# Editing a minibinder against a GIY-YIG domain protein

The starting design was an 86-residue minibinder set against the strands and loops of a GIY-YIG domain-containing protein from Pseudomonadota. All structures and binding outcomes described here were computed, not measured.

Target: MEQHTIILNWEGPFTLEEVLENKQKSNGLYIITGKGKYERDLDIQYCGITEGSFYNRLKNHHKASLVTREQEIWLAKAEYPAEATRTFLEKAESIIVYFWQPNLNDRKKVYPPTPITLVNKWYKTDGSPRLRQHPIMKNLADVLCWDGEMWRTGNLSVYDN

Starting binder: MILLSVEANGSTLEIYEDETQFEVALALKIFFKDNGWKAEETIEYVKELAEKQSKEIRKFLPPVIKLLEVLYGDDDDGGFFFFRRR

Predicted starting complex, target first:
């Protein structure tokens, strides 16, 4: 039975300005969180990928412009597999979009992906591990396993609070 | 169907073909930790075991080994629970 295991190192939250000031970061996934114009609740709004720089992907991003309040950006790079090919990034995007249903994603929301284990490791913008659960992390569990029939979620650590 | 079996101190853990790689890694960690093995011993054993397996099992196990490394990097156990996504 073919399975995929994906381990992502998430760094955030960034403002869009902070992302645009750092042209070096590239080749991974991003999540845009926040509120649209009339929304009351903070939510995951969009998940995307880039093989190039996050700067180029986000500098004129139409979906980002729809997140007008409390906008924050999270950036991820693959820890495993070590090679972040487009196919690999697309698989990670698919499980994230299907499971978390970001408001502004139009595709990949109806049919579940192939079996995947996704591990998310959460870091502050200075590269240190997060010890307290950020509000967005409660919606993005550390571990998400899809076996084709059942989802399992959980955390690698017990977070403070 | 049993994918492979491992043994320690007279105890046996059977691993089934339909388990996710994360579940397998977690089961291996718990099994060997309960039998007194340290992280490095367990990871090396699984690497050596993998080399003796069929081609399909050898493909299955490298992600399991990486997940073991992740699991040993955290000393605390979180919680895992099941649900069907609609």
């Amino acid at each position: 039975m073919e399975q995929h295991t994906i381990i992502l190192n998430w760094e955030g939250p960034f403002t869009l300005e902070e992302v645009l000031e750092n042209k070096q970061k590239s080749n991974g996934l991003y999540i845009i969180t926040g509120k649209g114009k009339y929304e009351r609740d903070l939510d995951i709004q969009y998940c995307g990928i880039t093989e190039g720089s996050f700067y180029n992907r986000l500098k004129n991003h139409h979906k980002a412009s729809l997140v007008t309040r409390e906008q924050e950006i999270w950036l991820a790079k693959a820890e495993y597999p070590a090679e972040a090919t487009r196919t690999f990034l697309e698989k990670a995007e698919s499980i994230i979009v299907y499971f978390w249903q970001p408001n502004l994603n139009d595709r990949k929301k109806v049919y579940p992906p192939t079996p995947i284990t996704l591990v998310n490791k959460w870091y502050k913008t200075d590269g240190s591990p997060r010890l307290r659960q950020h509000p967005i992390m409660k919606n993005l569990a550390d571990v998400l396993c899809w076996d084709g029939e059942m989802w399992r979620t959980g955390n690698l650590s017990v977070y403070d609070n | 169907m049993i994918l492979l079996s491992v043994e320690a101190n007279g105890s046996t853990l059977e691993i089934y073909e339909d388990e996710t790689q994360f579940e397998v890694a977690l089961a291996l960690k718990i099994f060997f930790k309960d039998n007194g093995w340290k992280a490095e011993e367990t990871i090396e054993y699984v690497k050596e075991l993998a080399e003796k397996q069929s081609k399909e099992i050898r493909k299955f196990l490298p992600p399991v080994i990486k997940l073991l490394e992740v699991l040993y990097g955290d000393d605390d156990d979180g919680g895992f629970f099941f649900f069907r996504r609609r």

At the start of binder helix 1, Q21 hydrogen-bonded to target Q3 and T5, F22 rested on target T117, V143 and C145, and E23 formed a salt bridge with target R152. Binder helix 3 crossed target T5, I7 and Y80, while the binder's tail ran along target E149 to N155, making backbone hydrogen bonds.

Each round edited the binder's parent sequence, meaning the best design so far.

## Round 1: Q21M

Replacing glutamine with methionine in helix 1 weakened predicted binding. No reliable pose emerged, but methionine lacks an amide and presumably could not preserve the hydrogen bond to target T5.

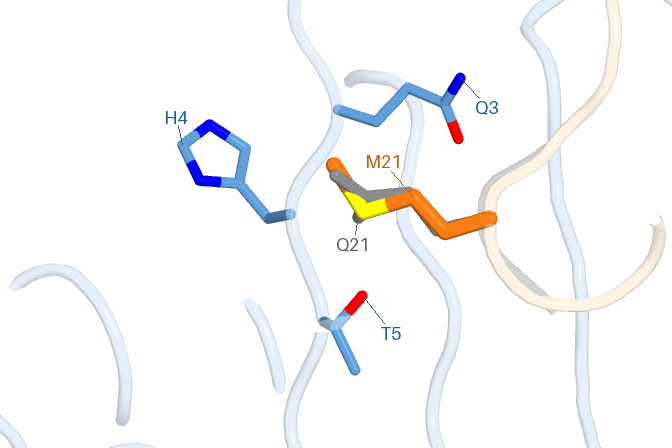
Q21M beside target Q3, H4 and T5, with the old side chain gray, the new one orange and target residues blue. Each close-up shows one of several predicted models, with close polar atoms joined by dashes; the text goes by what most predictions agree on, which may be fewer bonds.

## Round 2: L67F

L67F, in helix 3, ranked far lower. Leucine had fitted against target T5 and I7. The variant could not be placed with confidence, so crowding by the larger ring is only a possible explanation.

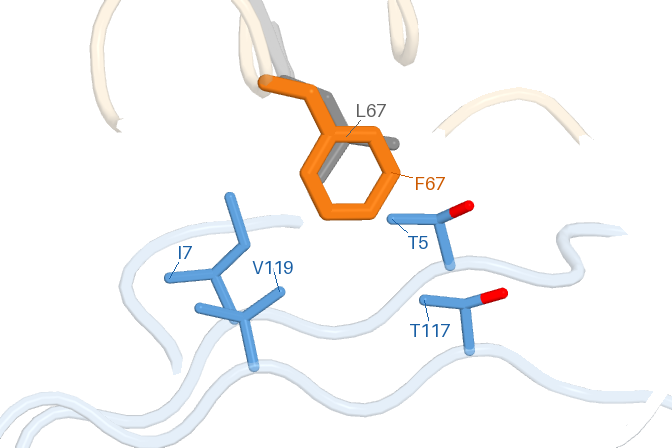
L67F with target T5, I7, T117 and V119.

## Round 3: P63D

Predicted affinity increased with P63D, also in helix 3, and the edit was kept. Like proline, aspartate lay against target T5 and Y80, but it added hydrogen bonds to Y80 and the T5 backbone. Satisfying these polar groups probably outweighed the contacts lost in the binder's tail.

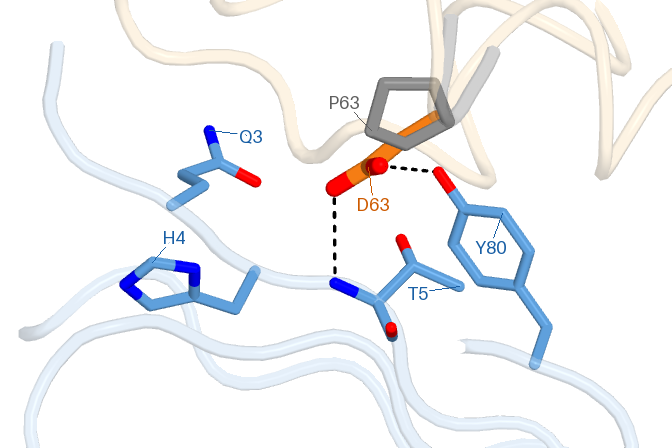
P63D near target Q3, H4, T5 and Y80.

## Round 4: T20S

T20S, in the loop before helix 1, gave a poorer predicted binder. Threonine had touched target C145 and D147, whereas serine reached only C145, and binder F22 lost contact with target T117. Threonine's extra methyl group may have helped seat this segment.

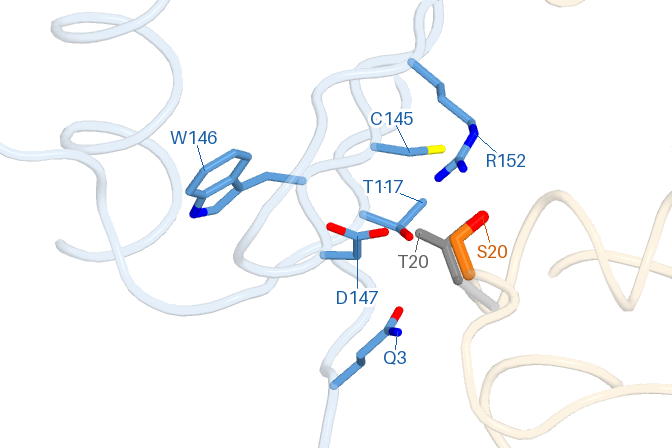
T20S among target T117, C145, D147 and R152.

## Round 5: L3R

The ranking hardly moved with L3R in strand 1, and the parent sequence stayed. Leucine had leaned on target M1, while arginine only grazed target Q3. Binder F60 also lost its M1 contact, suggesting that packing on the target's first residue mattered little.

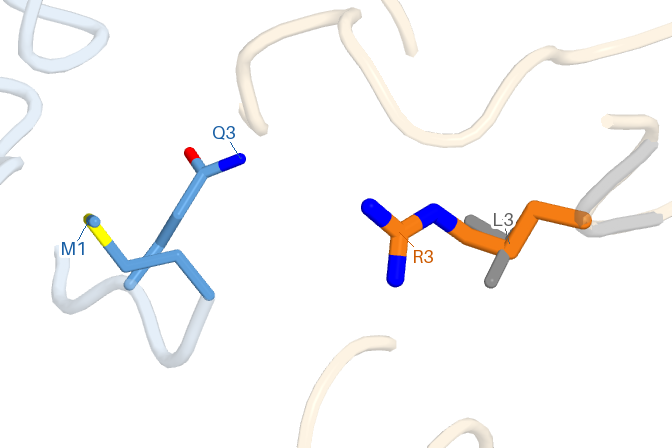
L3R beside target M1 and Q3.

## Round 6: F60L

The predicted effect of F60L in helix 3 was negative. The ring had reached target M1 and Q3, but leucine made no lasting contact. Although binder Q21 gained a hydrogen bond to the target Q3 backbone, binder E19 lost its bond to Q3, and binder T20 left target C145 and D147. The ring may have braced this region.

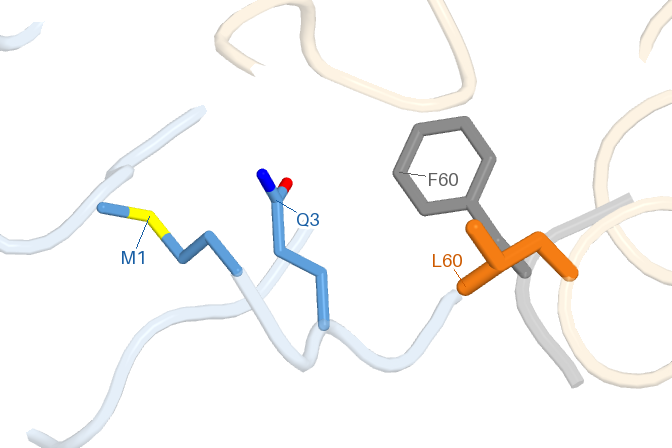
F60L with target M1 and Q3.

## Round 7: D63I

Predicted affinity decreased sharply with D63I, and no dependable pose was found. Isoleucine's branched hydrocarbon cannot make aspartate's hydrogen bonds to target Y80 and the T5 backbone, which supported a polar role for this position.

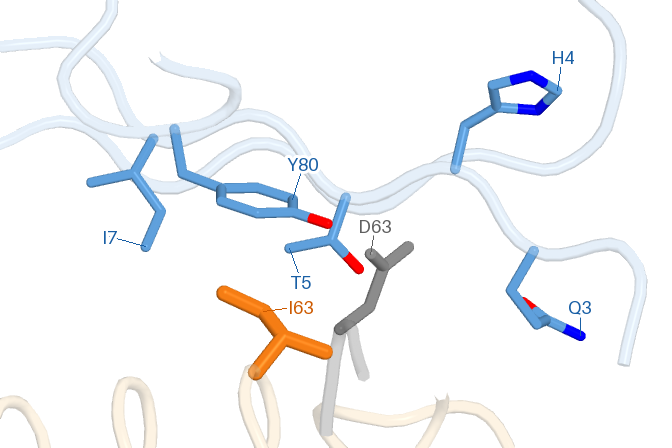
D63I near target T5, I7 and Y80.

## Round 8: F80Q

F80Q, in the tail, left predicted binding about the same and was not adopted. Phenylalanine had covered target V143, T153 and G154, while glutamine merely brushed target N155 to V158. That aromatic packing appeared dispensable.

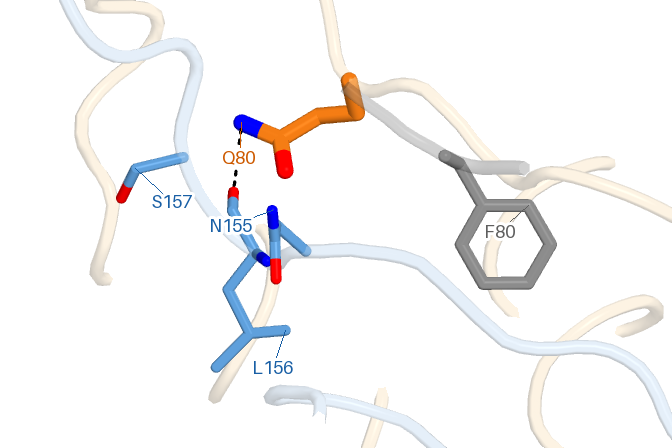
F80Q by target N155, L156 and S157, with the old binder overlaid on the new pose.

## Round 9: F22K

F22K, in helix 1, made a much poorer predicted binder. Phenylalanine had occupied a largely nonpolar patch formed by target T117, V143, C145 and L156. The variant's placement was uncertain, but burying a charge there would probably be costly.

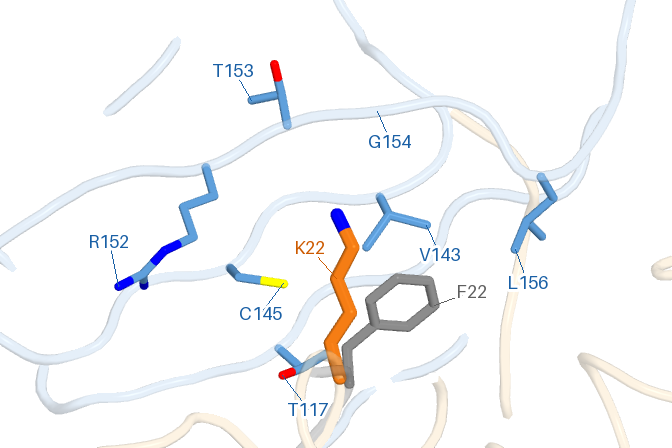
F22K overlaid on the earlier pose, with target T117, V143, C145 and L156.

## Round 10: F22L

F22L ranked higher and entered the parent sequence. Leucine held target V143 and C145 but gave up T117 and L156, and binder K66 lost its salt bridge to target E79. These losses do not explain the gain, though a smaller hydrophobic side chain may have fitted more comfortably.

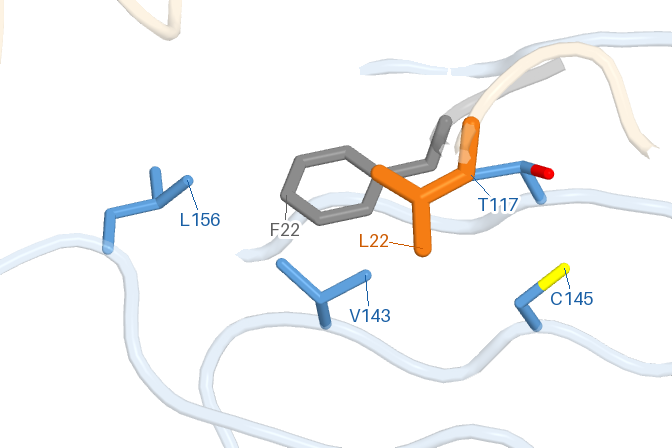
F22L against target T117, V143, C145 and L156.

## Round 11: Q21T

Predicted binding was weaker with Q21T. Threonine retained hydrogen bonds to target Q3 and T5, but lost glutamine's packing on Q3 and its bond to the T5 backbone. Binder E19 also lost its bond to target Q3. The shorter side chain apparently lacked the necessary reach.

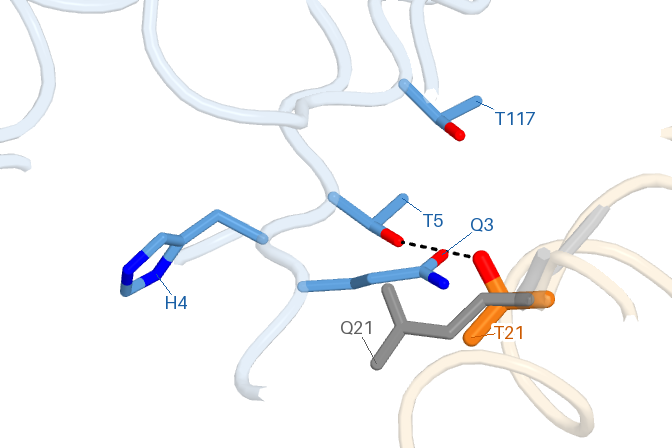
Q21T with target Q3, H4, T5 and T117.

## Round 12: F80T

F80T had an essentially neutral predicted effect and was set aside. The ring's packing on target V143 and G154 to L156 gave way to glancing contacts, while binder D74 gained hydrogen bonds to target S157. Again, a polar residue was tolerated here.

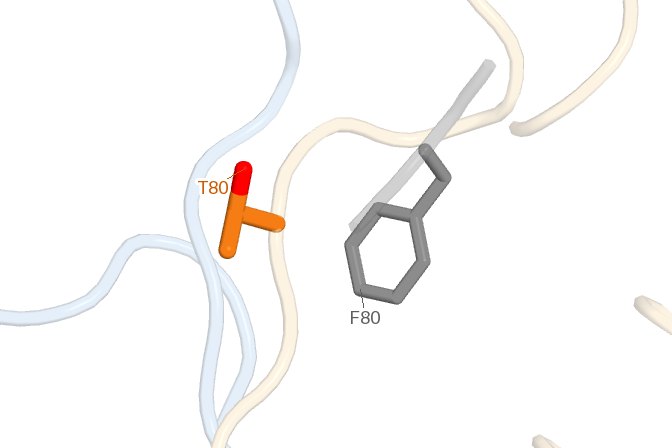
F80T with the old binder overlaid on the new pose and no target residue close enough to draw.

## Round 13: L3I

L3I ranked about level with the parent sequence, which was retained. Isoleucine touched target M1 as leucine had, consistent with an undemanding position.

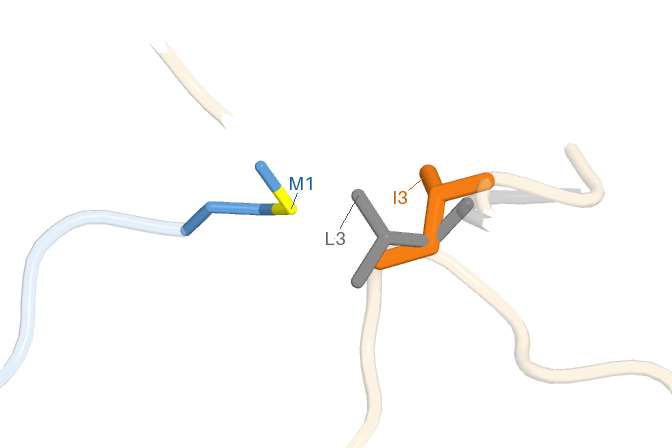
L3I next to target M1.

## Round 14: Q21E

Q21E decreased predicted affinity. Glutamate still lay against target Q3, but the hydrogen bonds to Q3 and T5 disappeared and the pose shifted. Glutamate matches glutamine in length, yet its carboxylate cannot donate a hydrogen bond, a likely handicap beside the target backbone.

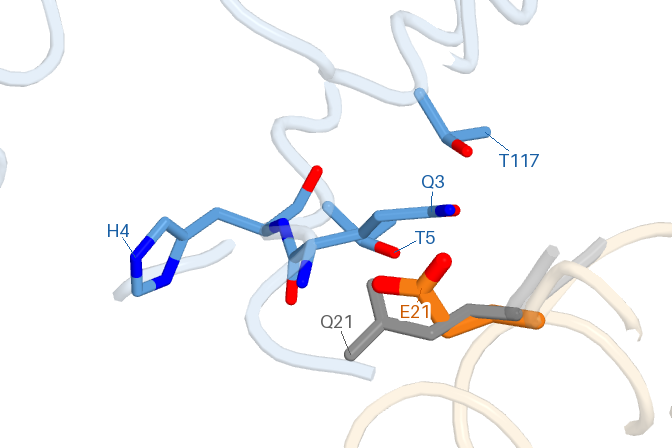
Q21E among target Q3, H4, T5 and T117.

## Round 15: Q21N

With Q21N, the design ranked lower. Asparagine hydrogen-bonded to target T5 and T117, but lost the contacts with Q3 and the T5 backbone. An amide on a shorter arm was seemingly not enough.

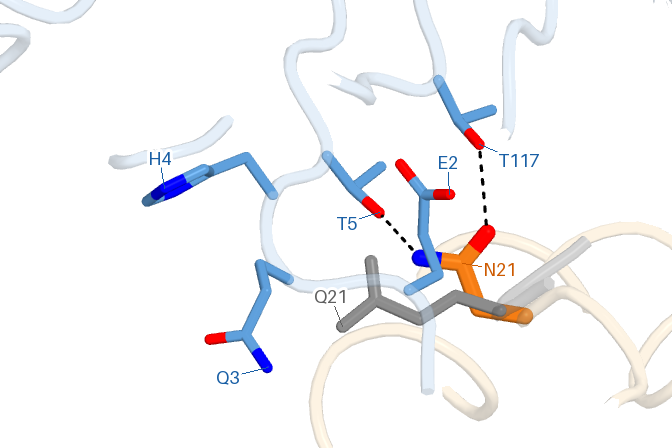
Q21N near target Q3, H4, T5 and T117.

## Round 16: R86S

Predicted affinity was little changed by R86S at the binder's last residue, and the edit was dropped. Arginine had only skimmed target E149 and W151, and serine found no steady partner, so there was probably little to lose.

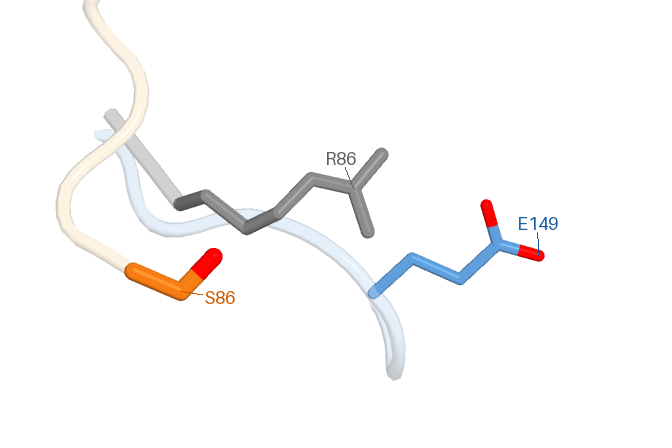
R86S beside target E149.

## Round 17: F81K

F81K, in the tail, made predicted binding much stronger and was carried forward. Both side chains made only faint contact near target T153 and G154. Elsewhere, binder T20 gained packing on target R152, binder D74 hydrogen-bonded to target S157, and binder V70 left target L156. Similar D74 bonds had brought no benefit in round 12, so the contacts leave this large gain unexplained.

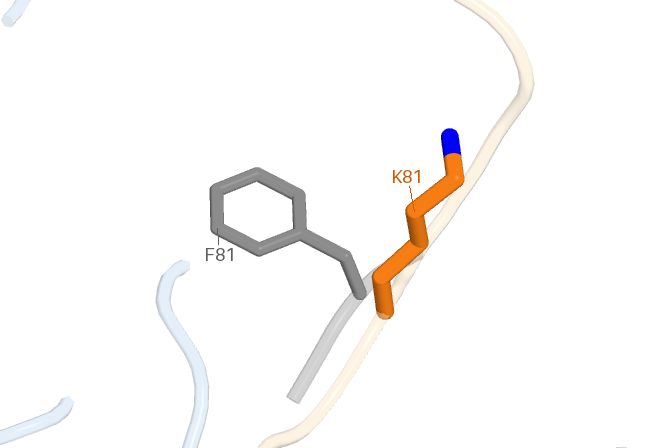
F81K, with no target residue near enough to be shown.

## Round 18: Q21E

On the new parent sequence, the predicted effect of Q21E was strongly negative. Glutamate touched target Q3 and T117 and kept a hydrogen bond to T5, but lost those to Q3 and the T5 backbone. Binder E19 and F60 also lost their contacts with target Q3, suggesting that glutamine helped organize its neighbors.

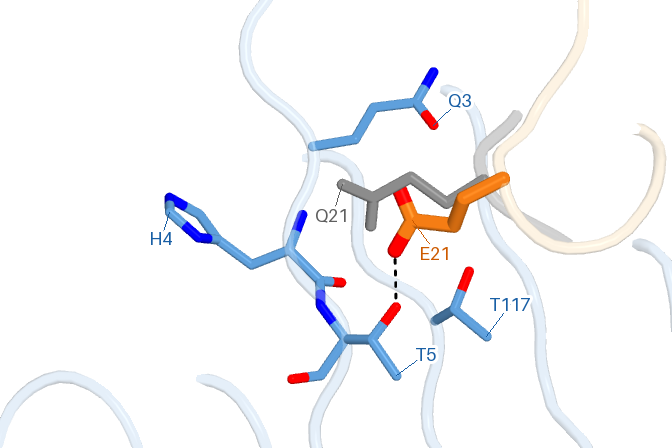
Q21E with target Q3, H4, T5 and T117.

## The final design and what the predictions favor

The best design combined P63D, F22L and F81K. It ranked far higher than the start, and its interface was predicted with confidence.

Final binder: MILLSVEANGSTLEIYEDETQLEVALALKIFFKDNGWKAEETIEYVKELAEKQSKEIRKFLPDVIKLLEVLYGDDDDGGFKFFRRR

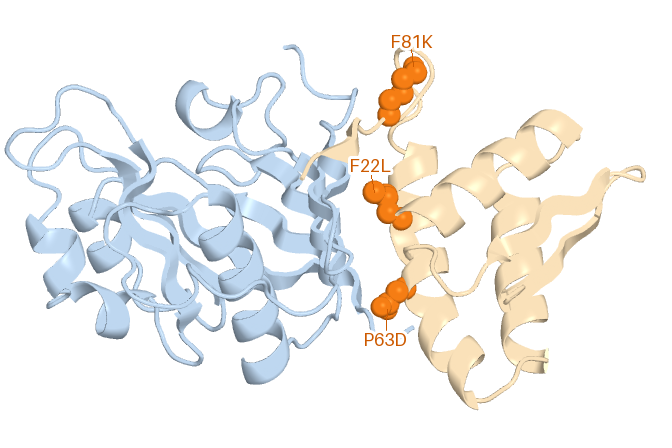
The final complex, with the target pale blue, the binder pale orange and the F22L, P63D and F81K side chains as orange spheres.

The predictions favor precise hydrogen bonding around target Q3, T5 and Y80. Binder position 21 did best as glutamine, apparently needing both its length and its amide, and position 63 did best as aspartate. Nearby, they favor closely sized packing groups on the binder: leucine at 22 against target V143 and C145, leucine at 67 against target T5, threonine at 20 against target C145, and phenylalanine at 60 against target Q3. Lysine was strongly preferred to phenylalanine at binder position 81, for unclear reasons, while positions 3, 80 and 86 tolerated the edits tried.

For strong predicted binding, the binder edits to avoid are replacing Q21, shrinking T20 or F60, and introducing lysine at 22, isoleucine at 63 or phenylalanine at 67.